# Design review: an antibody Fv against a DUF5130 family protein

The target was a DUF5130 family protein from Actinomycetota: MLAGDSLTTDDVERIEVTVARERARCGVDFSVYVGALEQGRDTALALHAELGEAADDAVLVAVDPGARSTEIVTGAKARRWVDDRACALAALAMISSLSGGDLVGGICHGLTTLGDQARHPQALHTDQP

The starting Fv, numbered sequentially along each chain: VH: EVQLVQSGAEVKKPGESLKISCKGSGYTFTSHLIHWVRQAPGQRLEWMGSIFPKSGKPAYNQKFKDRFVFSLDTSVSTAYLQISSLKAEDTAVYYCARSYLQTLNYWGQGTTVTVSS VL: DIQMTQSPSSVSASVGDRVTITCSASQGIRIFLNWYQQKPGKAPKLLIYHAKTLQSGVPSRFSGSGSGTDFTLTISSLQPEDFATYYCQYQYAYVATFGGGTKLEIK

Predicted starting complex, target first:
């Protein structure tokens, strides 16, 4: 997880627990960034690309608390399970909670929404090569 | 105080092999891609490829897929560039650099390699 | 397969001059264009990243502009220590490409 200066140790732990739970539930690798997105989506794209080869399988949830904005970047392979509609719903859920002043709750709500909206082949059709 | 310290200059004959080291310190080594960049005397910077320390998986510029191998030892925070079957045109300075936010923000001091008869 | 074309290949200028160096990408690269300064015998040093953001410690006489395919590095008032070769560089994901370089000579 990538975190900015505004999170306590407890906040980081809450987010990490949620990431692990949603990964276990839906099989998608999530990464979270909290901090400035100076160039908006382009900054989020740069952050996602820093995952290197793992980026293809990863979904980055980036939140700029100062700008009250979110960006969700899906890797090329991850888009099979998390599509643009799922990302749009999660972004709306996060912005709603951020407007209420609940940063960590907003992030966790977004992650849970992504997990709920993700396609679940393991839950319906067991084997993946 | 992020630092990348490379191994010293090498003088080799054609056909020999060498291995350049690049030791990172002052940061979490496994969190950043390492890129390798070559510069022949008087020439432009030439990107050779990159390696992600967390996975150990390299990506190569097509030009450098044959005799050049990137590797790592994460226990000592070190990246390696191995060059086999050295040729005279391999004479160059070889740099390692750390990636962040899609920039090469810290560079090693360079390793000068001379291949001559 | 993105190609970076940098011009001019060299320039001679006097202290106090305004110097402009350009870099063109063969296709759109958004903001993922960086500028480096290299002095003889030294490793390159990052000056500007994401087209226009100054790296920490870089003097304000350096500026970058552009997006998409066409990018510019400007030195507003040349100083003696600016004698160097300048490179533009595209970088995204695990891939990078350098321009051909511009050697700046100070008269």
């Amino acid at each position: 997880m990538l975190a900015g200066d505004s999170l306590t140790t407890d906040d980081v732990e809450r987010i990490e627990v949620t990431v692990a739970r949603e990964r276990a539930r839906c099989g998608v690798d999530f990464s979270v960034y909290v901090g400035a997105l100076e160039q908006g989506r382009d900054t989020a794209l740069a952050l996602h690309a820093e995952l290197g080869e793992a980026a293809d399988d990863a979904v980055l949830v980036a939140v700029d608390p100062g700008a009250r904005s979110t960006e969700i970047v899906t890797g090329a392979k991850a888009r099979r399970w998390v599509d643009d509609r799922a990302c749009a719903l999660a972004a709306l859920a996060m912005i709603s909670s951020l407007s209420g002043g609940d940063l960590v709750g907003g992030i966790c709500h977004g992650l849970t929404t992504l997990g709920d909206q993700a396609r679940h082949p393991q839950a319906l059709h067991t084997d993946q090569p | 105080e992020v630092q990348l310290v490379q191994s010293g200059a090498e003088v080799k004959k054609p056909g020999e092999s060498l291995k350049i080291s690049c030791k990172g310190s002052g940061y979490t080594f496994t969190s950043h891609l390492i890129h390798w960049v070559r510069q022949a005397p008087g020439q432009r910077l030439e990107w050779m490829g990159s390696i992600f320390p967390k996975s150990g998986k390299p990506a190569y510029n097509q030009k450098f897929k044959d005799r050049f191998v990137f590797s790592l030892d994460t226990s000592v925070s070190t990246a390696y560039l191995q060059i086999s079957s050295l040729k005279a045109e391999d004479t160059a300075v070889y740099y390692c650099a750390r990636s962040y936010l899609q920039t090469l923000n810290y560079w090693g001091q360079g390793t000068t390699v001379t291949v001559s008869s | 397969d993105i190609q970076m074309t940098q011009s001019p290949s060299s320039v001679s200028a006097s202290v106090g001059d305004r110097v402009t160096i350009t870099c063109s990408a063969s296709q759109g690269i958004r903001i993922f264009l960086n500028w480096y300064q290299q002095k003889p015998g030294k490793a390159p040093k990052l000056l500007i990243y994401h087209a226009k953001t100054l790296q920490s410690g870089v003097p304000s006489r350096f500026s970058g502009s552009g997006s998409g395919t066409d990018f510019t590095l400007t030195i507003s008032s040349l100083q003696p220590e600016d004698f160097a070769t300048y490179y533009c560089q595209y970088q995204y994901a695990y891939v990078a490409t350098f321009g051909g370089g511009t050697k700046l000579e100070i008269k």

All structures and binding effects described here were computed, and none was measured in an experiment.

Round 1. The light-chain R30→E + F32→E + K52→E variant, set against the parent sequence, was predicted to be a much weaker binder. In CDR-L1, R30 had formed a salt bridge with target D42 and packed against L45, while F32 had rested on target D42, L45 and A46. K52, in CDR-L2, had only grazed target Q39. The variant could not be placed reliably on the target. Bringing acids toward D42 and removing an aromatic ring from the helix surface were both plausible liabilities, though their effects could not be separated.

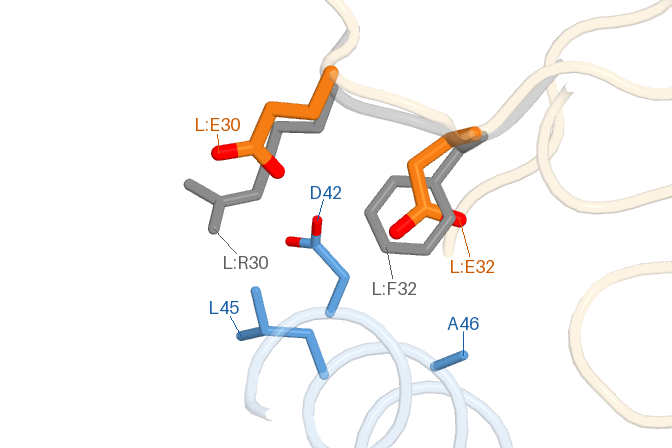
Light-chain R30→E + F32→E overlaid on the parent pose near target D42, L45 and A46, with old side chains in gray, new ones in orange and target residues in blue. Throughout, dashed lines are the polar contacts of just the one model drawn; the text follows the consensus of the predictions, so the two can differ.

Round 2. Light-chain R30→H was unfavorable for predicted binding. The arginine had paired with target D42 and touched L45, and with histidine no dependable pose emerged. Histidine is shorter and mostly uncharged at neutral pH, so the result suggested that this site needed a long, positively charged side chain to meet the aspartate.

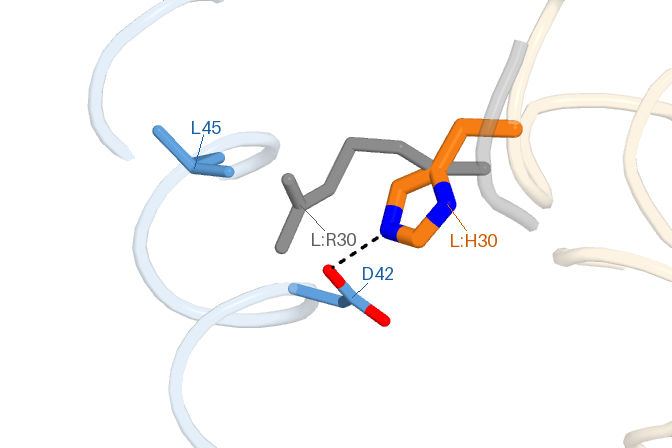
Light-chain R30→H beside target D42 and L45.

Round 3. As a result of light-chain Y92→E, predicted affinity decreased. This CDR-L3 tyrosine had lain against target L45 and A49, two nonpolar residues one helical turn apart. The variant's pose was uncertain, but glutamate was probably a poor match, since it offered less nonpolar surface and brought a charge that is costly to bury.

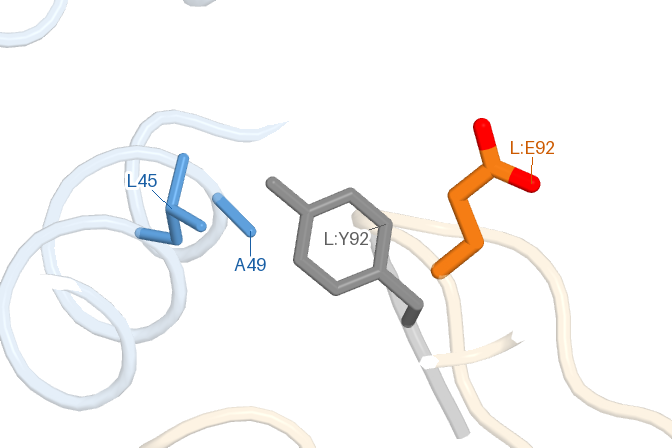
Light-chain Y92→E with target L45 and A49.

Round 4. Heavy-chain S99→P + light-chain F32→Y sharply weakened predicted binding. S99, in CDR-H3, had hydrogen-bonded to target E50, and F32 had covered target D42, L45 and A46. No trustworthy complex was obtained. Proline has no hydroxyl to donate that bond and restricts the backbone, while tyrosine's added hydroxyl may have crowded the helix. Either could have caused the loss.

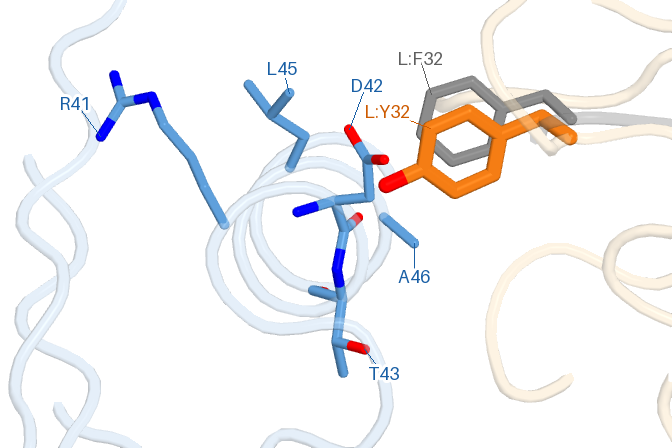
Light-chain F32→Y overlaid on the parent pose near target D42, T43, L45 and A46.

Round 5. After light-chain K52→N, binding to the target was predicted to be greatly reduced. The lysine had made only marginal contact with target Q39, yet the variant had no well-defined pose. So small a contact did not explain the result. One possibility was that the positive charge helped at a distance on this acidic surface.

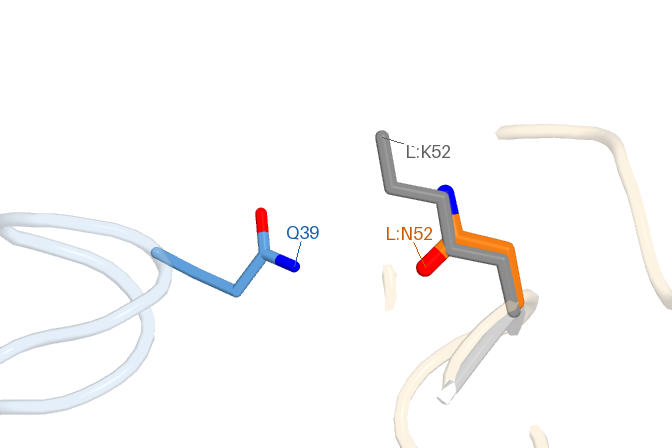
Light-chain K52→N overlaid on the parent pose beside target Q39.

Round 6. The takeaway for heavy-chain S99→Y was that modelled binding deteriorated severely. Serine had supplied a hydrogen bond to target E50, and the tyrosine variant could not be positioned with confidence. Tyrosine also carries a hydroxyl, but at the far end of a bulky ring. Together with the proline variant, this suggested that the site needed a small donor close to the backbone.

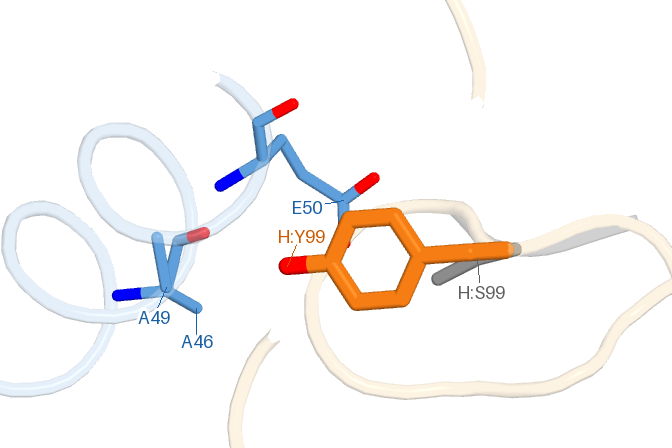
Heavy-chain S99→Y overlaid on the parent pose near target A46, A49 and E50.

Round 7. The heavy-chain K57→M + heavy-chain Y100→R + light-chain I31→R variant was expected to bind far more weakly than the parent sequence. K57, in CDR-H2, had packed against target E53 and formed a salt bridge with it. Y100 had brushed target E50, and I31 had sat against target Q39 and D42. The variant's placement was unresolved. Methionine could not keep the salt bridge, and the arginines may have fitted poorly, but no single change could be blamed. The variant had gained net positive charge, so charge alone did not appear sufficient.

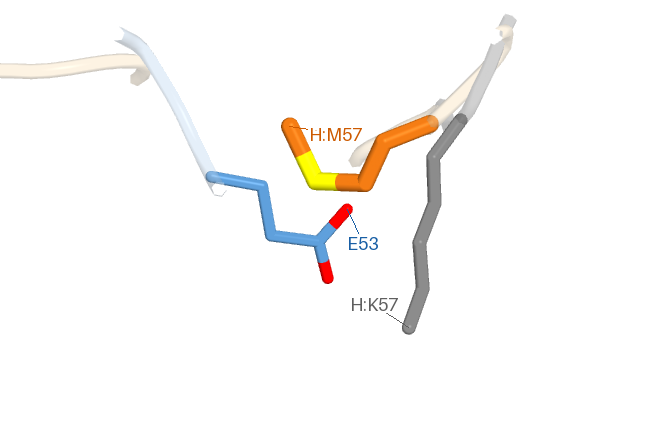
Heavy-chain K57→M overlaid on the parent pose beside target E53.

Round 8. Heavy-chain L101→K + light-chain Y92→S + light-chain A93→L was predicted to be unfavorable for binding. L101, in CDR-H3, had packed against target L47 and hydrogen-bonded to E50 through its own backbone. Y92 had covered target L45 and A49, and A93 had scarcely reached A49. No reliable pose was found. Losing the tyrosine ring echoed round 3 and could have accounted for the decline, leaving the other two changes unjudged. The starting Fv remained the parent sequence.

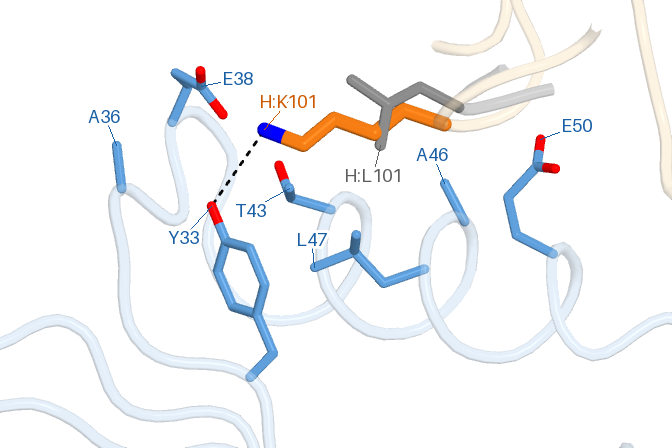
Heavy-chain L101→K among target Y33, A36, E38, T43, L47 and E50.

Round 9. With heavy-chain L33→F, computed affinity increased. This CDR-H1 leucine had only skimmed target G52, whereas phenylalanine packed against it. Glycine has no side chain and leaves the backbone exposed, so the longer reach of the ring probably closed a gap. The variant became the parent sequence.

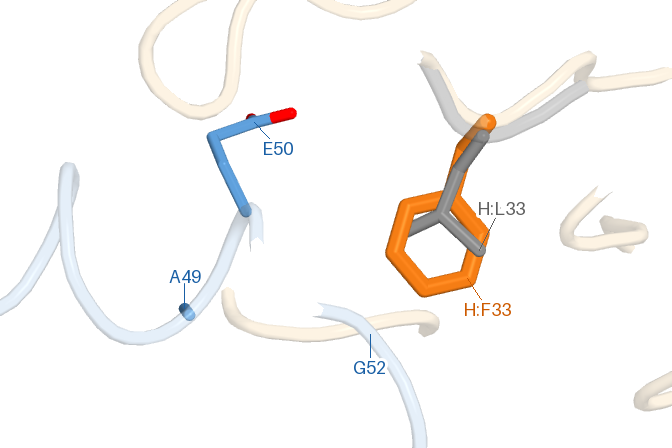
Heavy-chain L33→F near target A49, E50 and G52.

Round 10. Heavy-chain F33→L + light-chain Y92→I greatly weakened modelled binding. The first change undid round 9 by removing the ring at target G52, and the second removed the ring over target L45 and A49. The pose became uncertain. Because the starting Fv had held a defined pose with leucine at heavy-chain 33, the isoleucine probably contributed. A branched, nonpolar side chain seemed no substitute for the flat tyrosine.

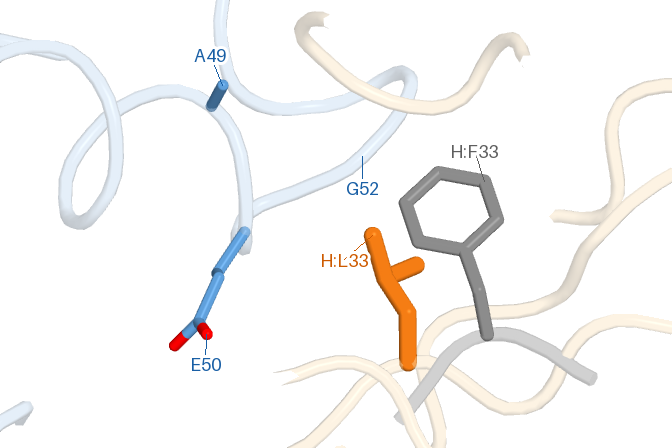
Heavy-chain F33→L near target A49, E50 and G52.

Round 11. Predicted binding after heavy-chain F33→Q + heavy-chain Y100→H + light-chain Y94→F was improved. Q33 gave up the packing on target G52 for faint contacts with A49, E50 and G52, while H100 grazed target E50 as the tyrosine had. In CDR-L3, Y94 had lacked any consistent contact, but F94 settled against target G52 and E53. The light chain may thus have taken over the job of covering the glycine, although none of these changes was tested alone. All three entered the parent sequence.

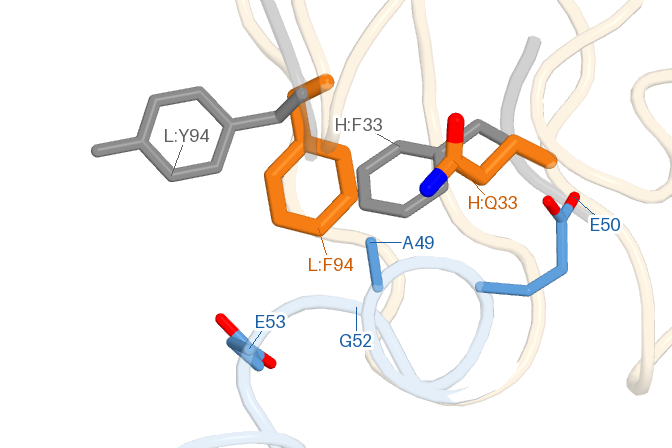
Heavy-chain F33→Q + light-chain Y94→F with target A49, E50, G52 and E53.

Round 12. For heavy-chain K57→T + light-chain I31→L, the prediction was that binding deteriorated substantially. K57 had been packing against target E53 in the parent sequence, and T57 kept that contact and added a hydrogen bond. I31 had touched target Q39 and D42, but L31 touched only D42, and light-chain K52 also lost its packing against Q39. Poorer coverage of Q39 or the loss of a positive charge near E53 may have outweighed the new bond.

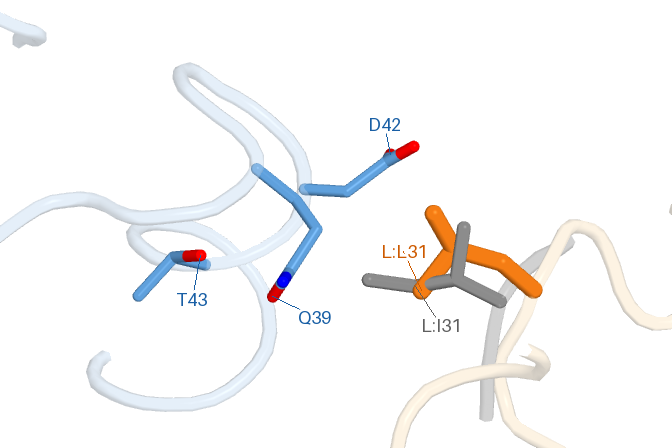
Light-chain I31→L near target Q39, D42 and T43.

Round 13. The heavy-chain F52→S + heavy-chain H100→N + light-chain I31→V variant was a much weaker predicted binder than the parent sequence. F52, in CDR-H2, had packed against target L51 and G52. H100 had lightly touched target E50, and I31 had contacted target Q39 and D42. The variant yielded no credible pose. Every replacement was smaller, so lost packing was a reasonable explanation, with the ring over L51 an obvious but unproven suspect.

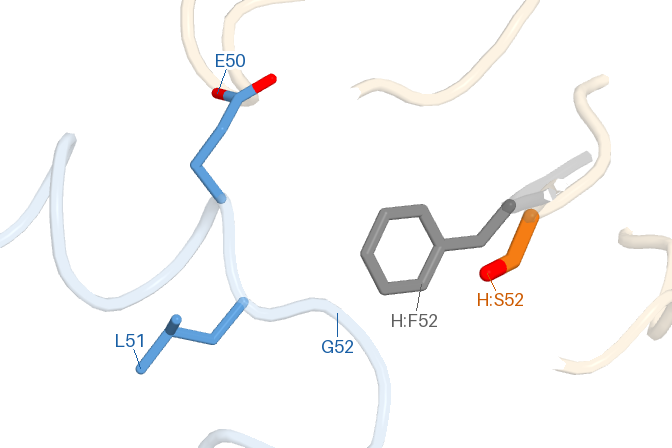
Heavy-chain F52→S overlaid on the parent pose near target E50, L51 and G52.

Round 14. Heavy-chain H32→N + L101→K was favorable for computed binding. H32, in CDR-H1, had made no stable contact, and N32 just reached target E50. K101 kept the leucine's packing against target L47 and its backbone hydrogen bond to E50. It added packing against target T43, a hydrogen bond to the backbone of A36 and a salt bridge with E38. Light-chain Y49 and T53 also came to rest against E38, while heavy-chain F52 lost contact with target G52.

Lysine appeared to suit the site because its hydrocarbon stem could cover nonpolar surface while its charged tip reached the target's loop. It was not tested alone, but its presence here suggested that the decline in round 8 owed more to the light-chain changes. Both heavy-chain changes were carried forward.

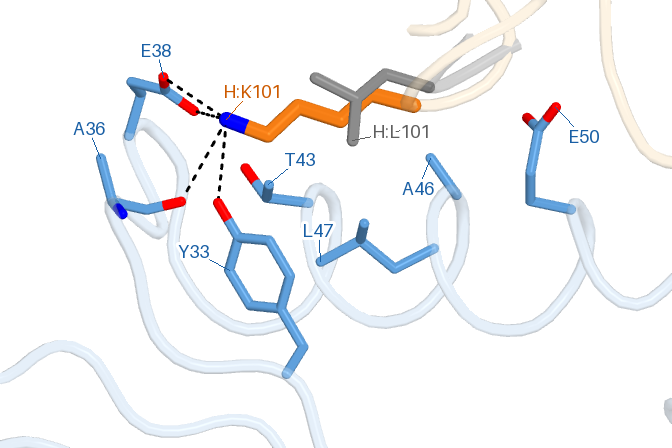
Heavy-chain L101→K with target Y33, A36, E38, T43, L47 and E50.

Round 15. Following heavy-chain Q102→P + light-chain I31→L + light-chain T53→G, predicted affinity fell steeply. Q102, in CDR-H3, had packed against target A46 and A49 and hydrogen-bonded to E50 through both backbone and side chain. Proline, which can donate neither bond, merely packed against A46 and E50. L31 kept target Q39 but lost D42, and G53 gave up threonine's packing against target E38 and hydrogen bond to Q39.

The effects spread to other residues. Light-chain H50 gained a hydrogen bond to target Q39, and light-chain Y92 exchanged target L45 for A46. Heavy-chain K101 lost target T43, and light-chain K52 lost Q39. The missing bonds to E50 were a likely cost, but the three changes could not be disentangled.

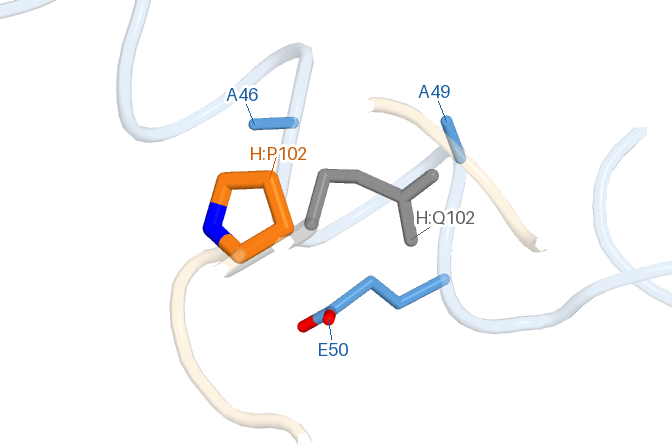
Heavy-chain Q102→P with target A46, A49 and E50.

Round 16. Heavy-chain F52→Y improved predicted binding. Both rings packed against target L51, and no new hydrogen bond appeared at this position, so its contacts did not explain the gain. The hydroxyl may have suited the polar surroundings while the ring preserved the packing. The change was kept.

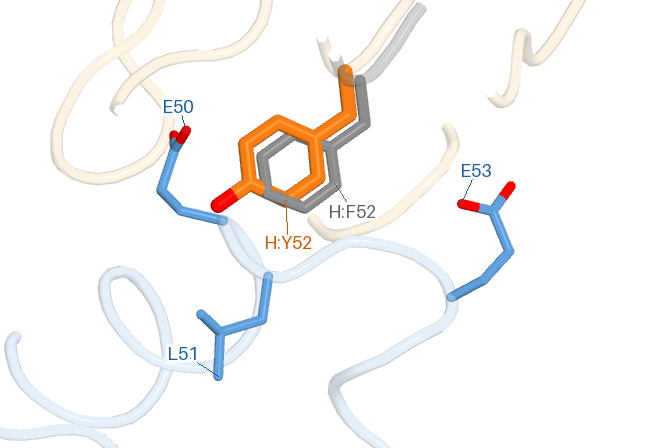
Heavy-chain F52→Y near target E50, L51 and E53.

The round 16 variant was the best design overall, with a confidently modelled interface and far stronger predicted binding than the starting Fv. It carried heavy-chain H32→N + L33→Q + F52→Y + Y100→H + L101→K and light-chain Y94→F.

Its sequence was: VH: EVQLVQSGAEVKKPGESLKISCKGSGYTFTSNQIHWVRQAPGQRLEWMGSIYPKSGKPAYNQKFKDRFVFSLDTSVSTAYLQISSLKAEDTAVYYCARSHKQTLNYWGQGTTVTVSS VL: DIQMTQSPSSVSASVGDRVTITCSASQGIRIFLNWYQQKPGKAPKLLIYHAKTLQSGVPSRFSGSGSGTDFTLTISSLQPEDFATYYCQYQYAFVATFGGGTKLEIK

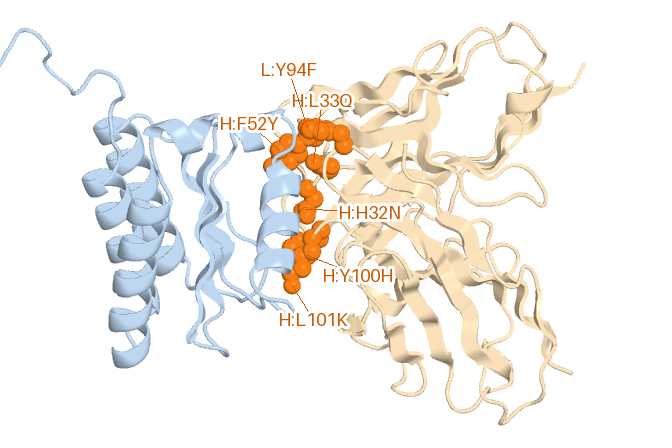
The final complex, with the target in pale blue, the binder in pale orange and side chains that differ from the start as orange spheres.

The predictions favored a binder that met this target's acidic residues with well-placed donors and positive charges. In the final model, target E50 accepted hydrogen bonds from the small heavy-chain S99 and from heavy-chain Q102, while heavy-chain Q33 bonded to its backbone. Target D42 paired with the long, basic light-chain R30. Heavy-chain K101 lay across target T43 and L47, formed a salt bridge with E38 and hydrogen-bonded to target Y33 and the backbone of A36. Light-chain Y49, H50, K52 and T53 completed the contacts with target E38 and Q39.

Along the target helix, the predictions favored aromatic rings: light-chain F32 on A46, light-chain Y92 on L45 and A49, light-chain F94 on G52 and E53, and heavy-chain Y52 on L51. The clearest things to avoid, each tested alone, were a bulky ring at heavy-chain 99, an acid at light-chain 92, and shorter, uncharged replacements for light-chain R30 or K52. Proline in CDR-H3 and replacements for heavy-chain K57 or light-chain I31 also accompanied large predicted losses, though only in combination with other changes.